# Reshaping a minibinder against a Eurotiales lipocalin-type protein

The target is a lipocalin/cytosolic fatty-acid binding domain-containing protein from Eurotiales.

Target sequence: MASPPENTTPLGEWVDHIIYLTFFQPDDELSEQTIESSFSRDLKVRINGTALTYEDYKNAIAKNRAQYEFSVESNRELLASREPSEAPHSGGSVAHISTFTVKDKQTGVVKRESTVTLATVGSVDGKKLLLELTEVYRSA

Starting binder sequence: DEEKKKMMEELEQLLEEIEDILEKNEDGDDEGRWILEFLKDLVKFAMEALKNGGGNPDPVQDVMDLIKEWLEAMKQQQQ

Predicted structure:
Amino acid sequence: MASPPENTTPLGEWVDHIIYLTFFQPDDELSEQTIESSFSRDLKVRINGTALTYEDYKNAIAKNRAQYEFSVESNRELLASREPSEAPHSGGSVAHISTFTVKDKQTGVVKRESTVTLATVGSVDGKKLLLELTEVYRSA
Amino acid sequence: DEEKKKMMEELEQLLEEIEDILEKNEDGDDEGRWILEFLKDLVKFAMEALKNGGGNPDPVQDVMDLIKEWLEAMKQQQQ
Repeated sequence: MASPPENTTPLGEWVDHIIYLTFFQPDDELSEQTIESSFSRDLKVRINGTALTYEDYKNAIAKNRAQYEFSVESNRELLASREPSEAPHSGGSVAHISTFTVKDKQTGVVKRESTVTLATVGSVDGKKLLLELTEVYRSA
Repeated sequence: DEEKKKMMEELEQLLEEIEDILEKNEDGDDEGRWILEFLKDLVKFAMEALKNGGGNPDPVQDVMDLIKEWLEAMKQQQQ
């Protein structure tokens, strides 16, 4: 087992899983399928202050996977919101912190990055979808 | 209770500190600005969790510690 989560909620496990499939595993087709099945088309993304549409983010992920190899060093759930009792199986929000390495495939240069992510998840037709993602990363 | 009050006060102080830095660096480094804006969002998320939380303040303390760590690291990276 790579990096077992500590005190991770079921919502946090789902978020961790789709992020892993999107960024950290080697199969580009599985990454694209995950984006198409698990990200809302109205996804609101902010990364290091930059707002991205669903299409912008999907394209950026594909470009980054083509140039870089990402590997997780650690990942930890910081805080999760509780689903309101009145909401019809609505999702919630999760904050997590991780460190990972980014290897440039052309140069071989490796950088270590630290990131904090706020993710908002909803439920549509009984299926979870990522609705919002705010992420900040910096050199670790 | 007393513990939650102290944590809320500390979160308010962190929020003020971040806002003060943002005001002083209005024309400054874009990277520093959006990191600080994100840390503000984390402070507000922690404040809401503290007010609405069902008991354990430890996750909120962890977020406060993270914010302080990131502020320190950001200051070192902007040299």

All structures and binding outcomes here were computed, and none was measured in an assay.

## 1. Leu66→Lys + Ala73→Gly

Leu66→Lys + Ala73→Gly was predicted to weaken binding relative to the starting design, the first reference. No reliable bound arrangement emerged. Leu66, on the binder's third helix, had rested against the target's Ile97 and Val116, a greasy patch probably ill suited to a charge. Ala73 had no lasting contact, but glycine could have loosened the helix.

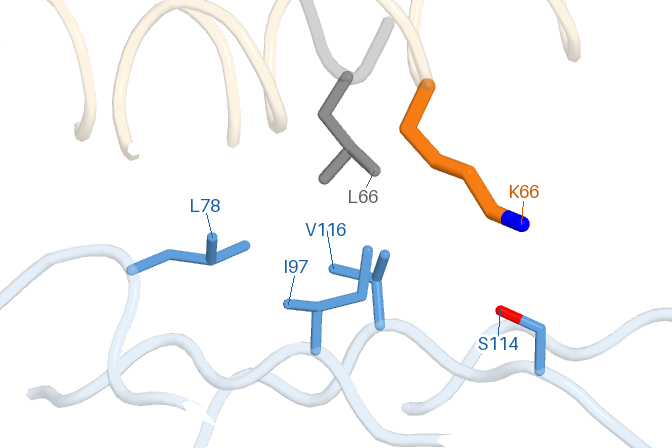
Leu66→Lys beside target Leu78, Ile97 and Val116, with the old side chain gray, the new one orange and target residues blue. Each close-up shows one of several predicted models, with close polar atoms joined by dashes; a bond that most other predictions lack is treated as absent in the text.

## 2. Phe45→Trp

Phe45→Trp gave a poorer predicted binder, which could not be placed reliably on the target. From the second helix, Phe45 had reached target Leu79, Ser93, Ala95 and Leu118. Tryptophan is also aromatic, so its extra bulk was the likely problem.

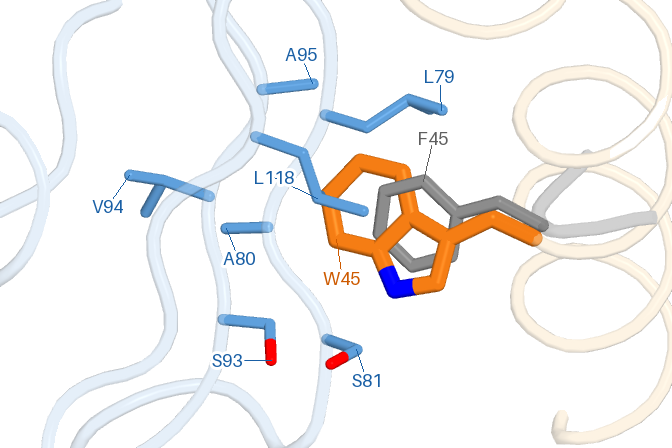
Phe45→Trp among target Leu79, Ser93, Ala95 and Leu118.

## 3. Pro59→Lys

Pro59→Lys ranked far higher and became the reference. The proline, in the third helix, had only grazed target Leu78 and Leu79. Lysine formed a salt bridge with target Glu77, hydrogen-bonded to the backbone of Asn7 and lay against Leu78, while binder Val60 gained contact with Leu79. A long hydrocarbon stem with a positive tip seemed to suit this mixed surface.

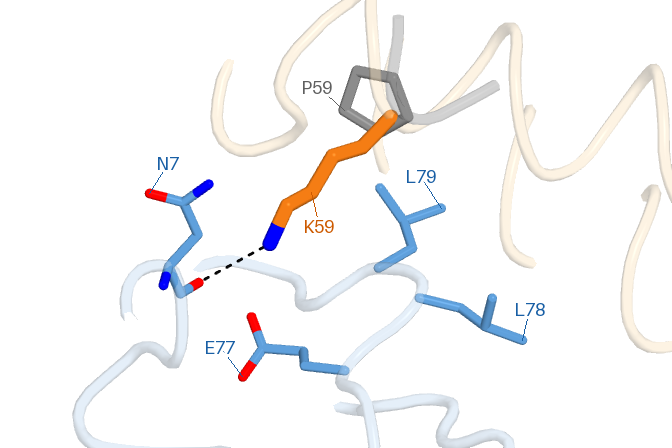
Pro59→Lys near target Asn7, Glu77, Leu78 and Leu79.

## 4. Asp41→Glu + Ala46→Leu

Asp41→Glu + Ala46→Leu was predicted to weaken binding sharply, leaving no dependable model of the complex. On the second helix, Asp41 had brushed target Arg46 and Leu118, and Ala46 had brushed Leu79. Either larger side chain may have caused crowding, though such faint contacts explained little.

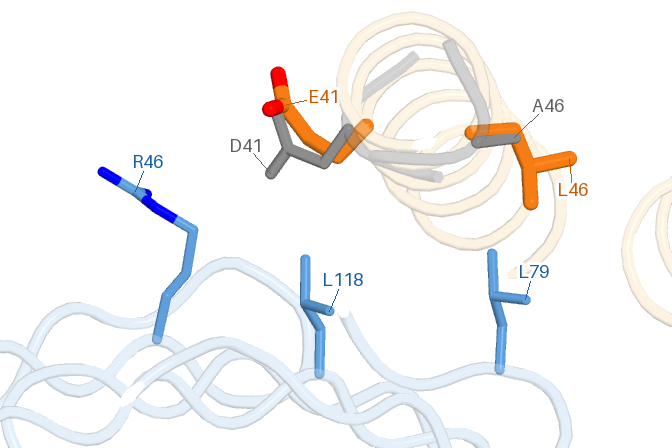
Asp41→Glu + Ala46→Leu near target Arg46, Leu79 and Leu118.

## 5. Gly54→Asp + Asp62→Ser

Gly54→Asp + Asp62→Ser made a better predicted binder, and both swaps entered the reference. Gly54, in a binder loop, had scarcely reached target Ala80 and Arg82. Aspartate sat against Ser81 and hydrogen-bonded to it and to the backbone of Arg82. These bonds offered a plausible explanation, since position 62 made no stable contact before or after, but the swaps were not tested separately.

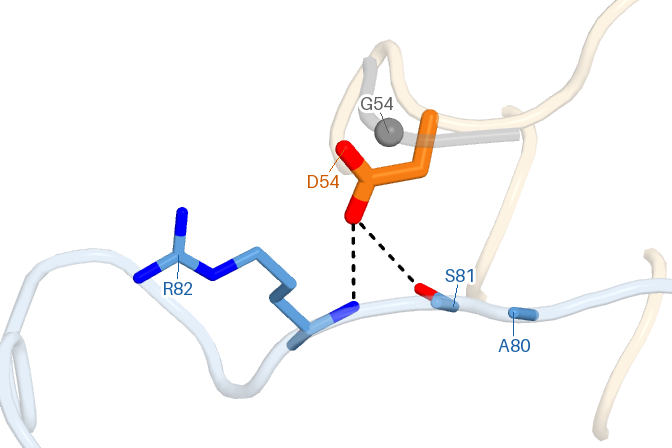
Gly54→Asp beside target Ala80, Ser81 and Arg82.

## 6. Phe38→Tyr + Phe45→Glu

Phe38→Tyr + Phe45→Glu ranked far below the reference, with no trustworthy binding mode. On the second helix, Phe38 had covered target Val116, Thr134 and Val136, and Phe45 had spanned Leu79 to Ser81, Ser93 to Ala95, and Leu118. Burying a hydroxyl or a charge on these largely nonpolar patches was probably costly.

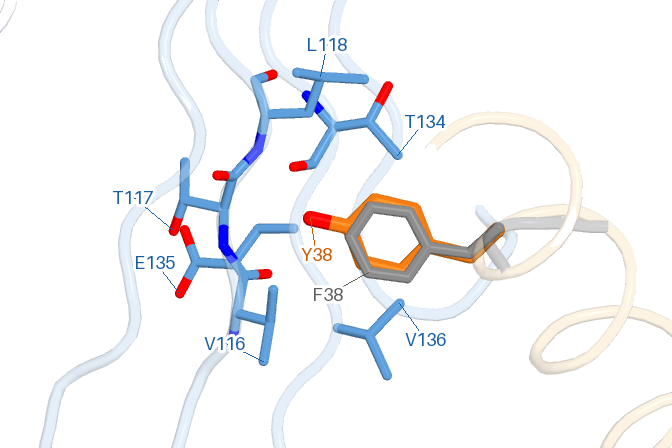
Phe38→Tyr, overlaid on the earlier design's pose, near target Val116, Thr134 and Val136.

## 7. Trp34→Asp + Phe38→Val

Trp34→Asp + Phe38→Val was a much poorer predicted binder. Trp34, on the second helix, had touched target Asn48, Gly49 and Val136 and hydrogen-bonded to the Asn48 backbone. Aspartate bonded to the Gly49 backbone instead and lost Val136, while Val38 reached only Val136. The binder shifted, and its Ala49 and Asp54 let go of target Leu79 and Ser81, respectively. The small side chains apparently could not replace two broad rings.

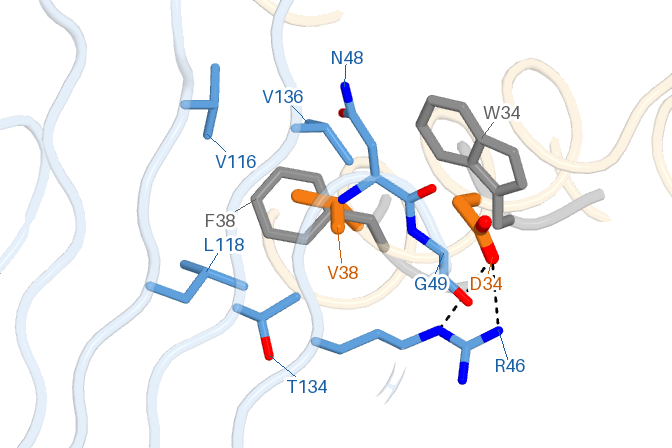
Trp34→Asp + Phe38→Val near target Asn48, Gly49, Val116, Thr134 and Val136.

## 8. Asn52→Leu + Asp54→Asn

Asn52→Leu + Asp54→Asn left predicted binding about unchanged, and the reference stayed. Position 52, late in the second helix, still only skimmed target Ser81, Arg82 and Pro84. Asn54 kept both of aspartate's hydrogen bonds, suggesting that the negative charge was dispensable. Binder Ala49 lost contact with target Leu79, and Lys59 no longer leaned on Asn7.

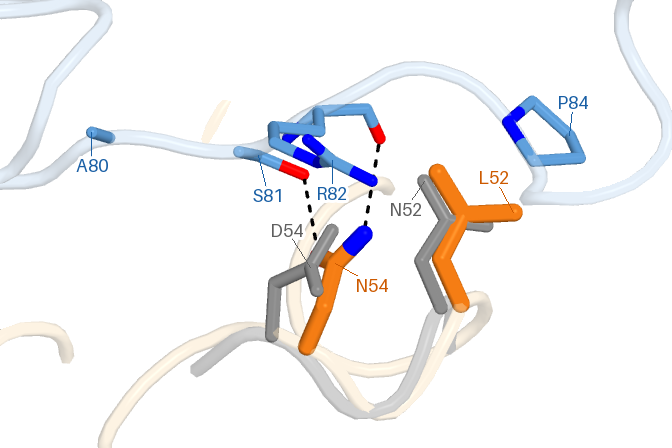
Asn52→Leu + Asp54→Asn beside target Ser81, Arg82 and Pro84.

## 9. Trp34→Leu + Ala46→Val

Trp34→Leu + Ala46→Val ranked much lower. Leu34 touched only target Gly49, giving up Asn48 and Val136. Val46 settled onto target Leu79, but binder Val60 and Val63 came off it, and Lys59 stopped resting on Asn7. A new hydrogen bond from binder Asn52 to target Ser81 did not compensate. Both the missing ring and competition for Leu79 may have mattered.

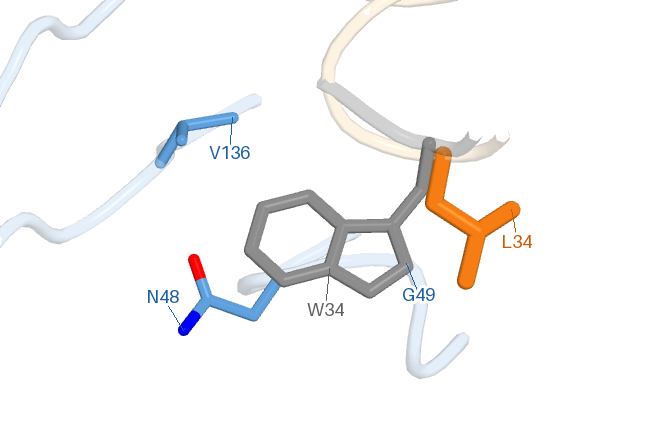
Trp34→Leu near target Asn48, Gly49 and Val136.

## 10. Trp34→Leu + Phe45→Trp

Trp34→Leu + Phe45→Trp was predicted to weaken binding greatly, and the binder's position became uncertain. Trp45 had already fared poorly alone in the site around target Leu79, Ala95 and Leu118. Removing the ring that lay on target Asn48 and Val136 probably compounded the damage.

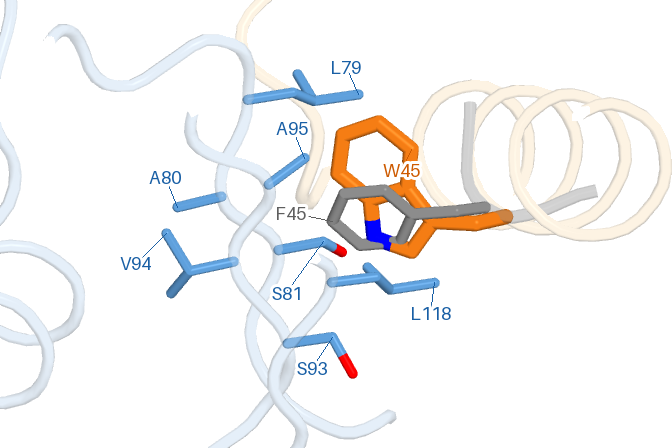
Phe45→Trp, overlaid on the earlier design's pose, among target Leu79, Ser93, Ala95 and Leu118.

## 11. Leu66→Ile + Gln77→Ser

Leu66→Ile + Gln77→Ser ranked about level with the reference and was not kept. Ile66 traded leucine's contact with target Val116 for Leu78 and Ile97, and binder Phe38 picked up Thr117. Position 77, in the third helix, had no persistent contact in either form. One hydrophobic shape at 66 seemed to serve about as well as the other.

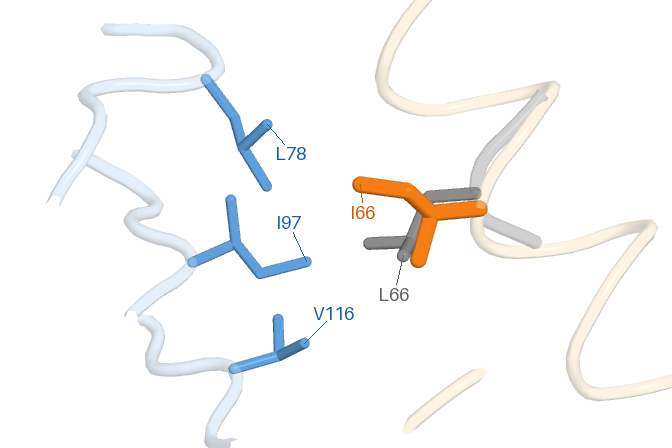
Leu66→Ile among target Leu78, Ile97 and Val116.

## 12. Phe38→Met + Ala46→Ile

Phe38→Met + Ala46→Ile produced a far poorer predicted binder. Methionine kept phenylalanine's target partners and added Glu135, Ile46 pressed on Leu79, and Leu66 reached Ile97. However, binder Val63 lost Leu79, and Asp54 lost its bond to the Arg82 backbone. A flexible chain may have been a poor substitute for a flat ring, or bulk at 46 may again have displaced a neighbor.

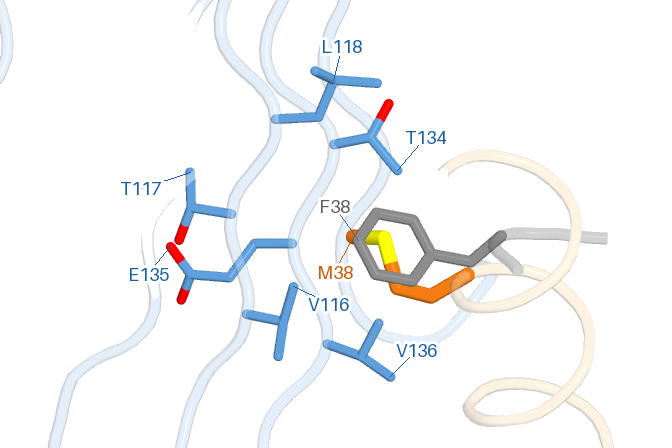
Phe38→Met near target Val116, Thr134, Glu135 and Val136.

## 13. Asp54→Asn + Leu66→His

Asp54→Asn + Leu66→His ranked far lower. Asn54 retained the loop's hydrogen bonds, as in design 8, so suspicion fell on histidine. It left target Val116, touched Leu78 and hydrogen-bonded to Arg76, while binder Phe45 lost Ala80. Since isoleucine had also left Val116 without apparent cost, polarity was the likelier problem.

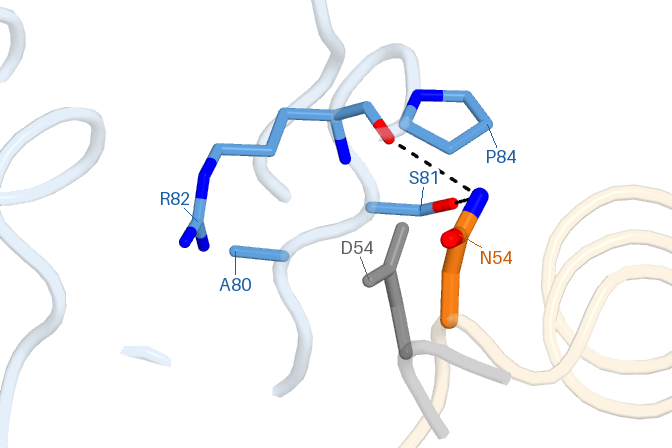
Asp54→Asn beside target Ser81 and Arg82.

## 14. Glu48→Arg

Glu48→Arg made little difference to predicted binding and was not adopted. Glu48, on the second helix, had only grazed target Pro84, whereas arginine formed a salt bridge with Glu83. Meanwhile, binder Trp34 lost its hydrogen bond to the target's Asn48 backbone. The changes may have canceled, or a salt bridge at the rim may have been worth little.

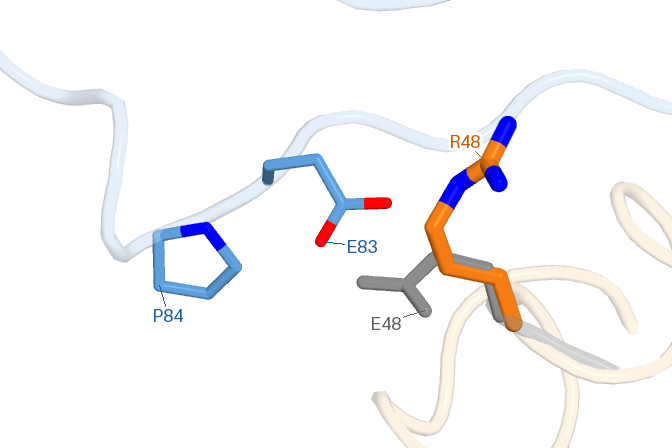
Glu48→Arg near target Glu83 and Pro84.

## 15. Asn52→Ala

With Asn52→Ala, the design ranked about the same, so the reference stood. Faint contact with target Ser81, Arg82 and Pro84 dwindled to Ser81 alone. Together with the earlier leucine, this suggested that position 52 contributed little.

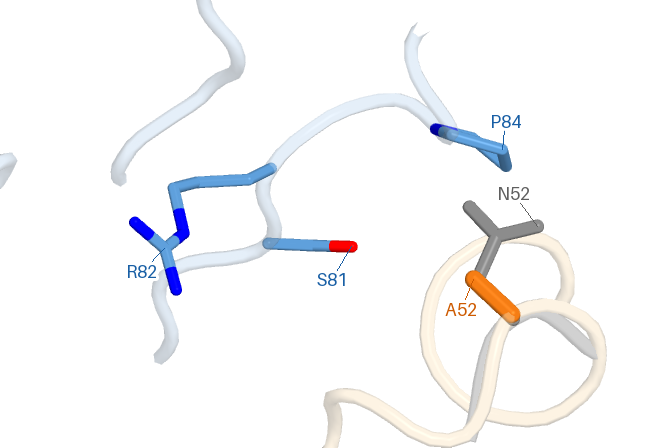
Asn52→Ala near target Ser81, Arg82 and Pro84.

## 16. Gln13→Arg + Val63→Leu

Gln13→Arg + Val63→Leu was predicted to strengthen binding and became the reference. Leu63, in the third helix, met target Leu78 and Leu79 just as valine had. Binder Leu42 gained contact with target Leu118, while Ala49 lost Leu79. The longer leucine may have improved the fit, but an indirect effect of Arg13, on the first helix and without steady target contact, could not be excluded.

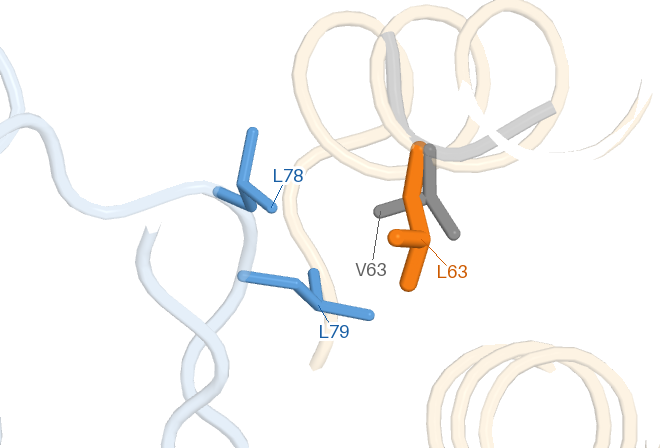
Val63→Leu beside target Leu78 and Leu79.

## 17. Phe38→Val + Val60→Thr

Phe38→Val + Val60→Thr was a much poorer predicted binder. Val38 kept target Val136 but lost Val116, Leu118 and Thr134, and the more polar Thr60 drew back from Leu79. Binder Leu42 moved from Leu118 to Val116, and Leu66 gained Leu78 and Ile97, but Lys59 came off Leu78 and Leu79. Both swaps thinned the hydrophobic contact, a likely cause of the drop.

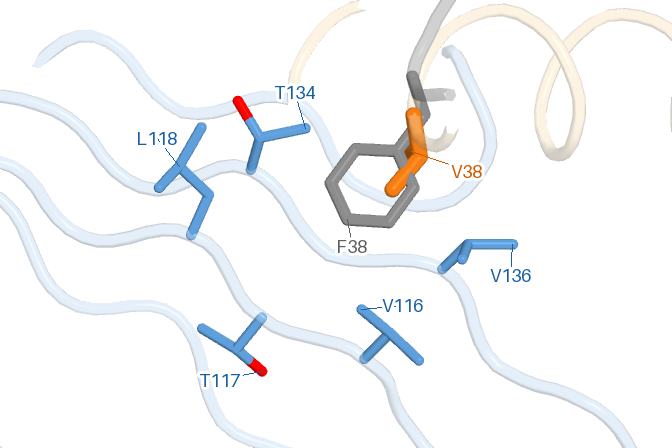
Phe38→Val near target Val116, Leu118, Thr134 and Val136.

## What the target wants

The best design was design 16, carrying Gln13→Arg + Gly54→Asp + Pro59→Lys + Asp62→Ser + Val63→Leu. It ranked far above the start, with a confidently predicted interface.

Final binder sequence: DEEKKKMMEELERLLEEIEDILEKNEDGDDEGRWILEFLKDLVKFAMEALKNGDGNPDKVQSLMDLIKEWLEAMKQQQQ

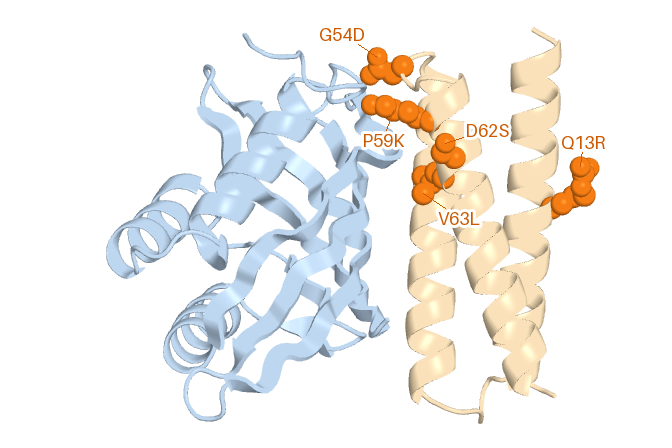
The whole final complex, with the target pale blue, the binder pale orange and side chains that differ from the start as orange spheres.

The predictions favored a hydrophobic face laid across the target's strands. On the binder's second helix, Trp34 covered target Asn48, Gly49 and Val136, Phe38 covered Val116, Leu118, Thr134 and Val136, Leu42 met Leu118, and Phe45 filled the site around Leu79, Ala95 and Leu118. On the third, Val60 and Leu63 gathered at target Leu79, Leu66 met Val116, and the unvaried Trp70 lay on Val116, Val136 and Arg138.

At the edge, the predictions favored Lys59, which paired with target Glu77 and gave the clearest gain from a single swap. They also favored a short hydrogen-bonding side chain, aspartate or asparagine, at binder position 54, near target Ser81 and Arg82. The swaps tried at binder positions 48 and 52 mattered little.

The predictions argued against replacing the binder's aromatic residues at 34, 38 and 45, enlarging Ala46, or putting polar groups at 60 or 66, although only Phe45→Trp was tested alone. They favored preserving the hydrophobic fit and adding polar contacts around it.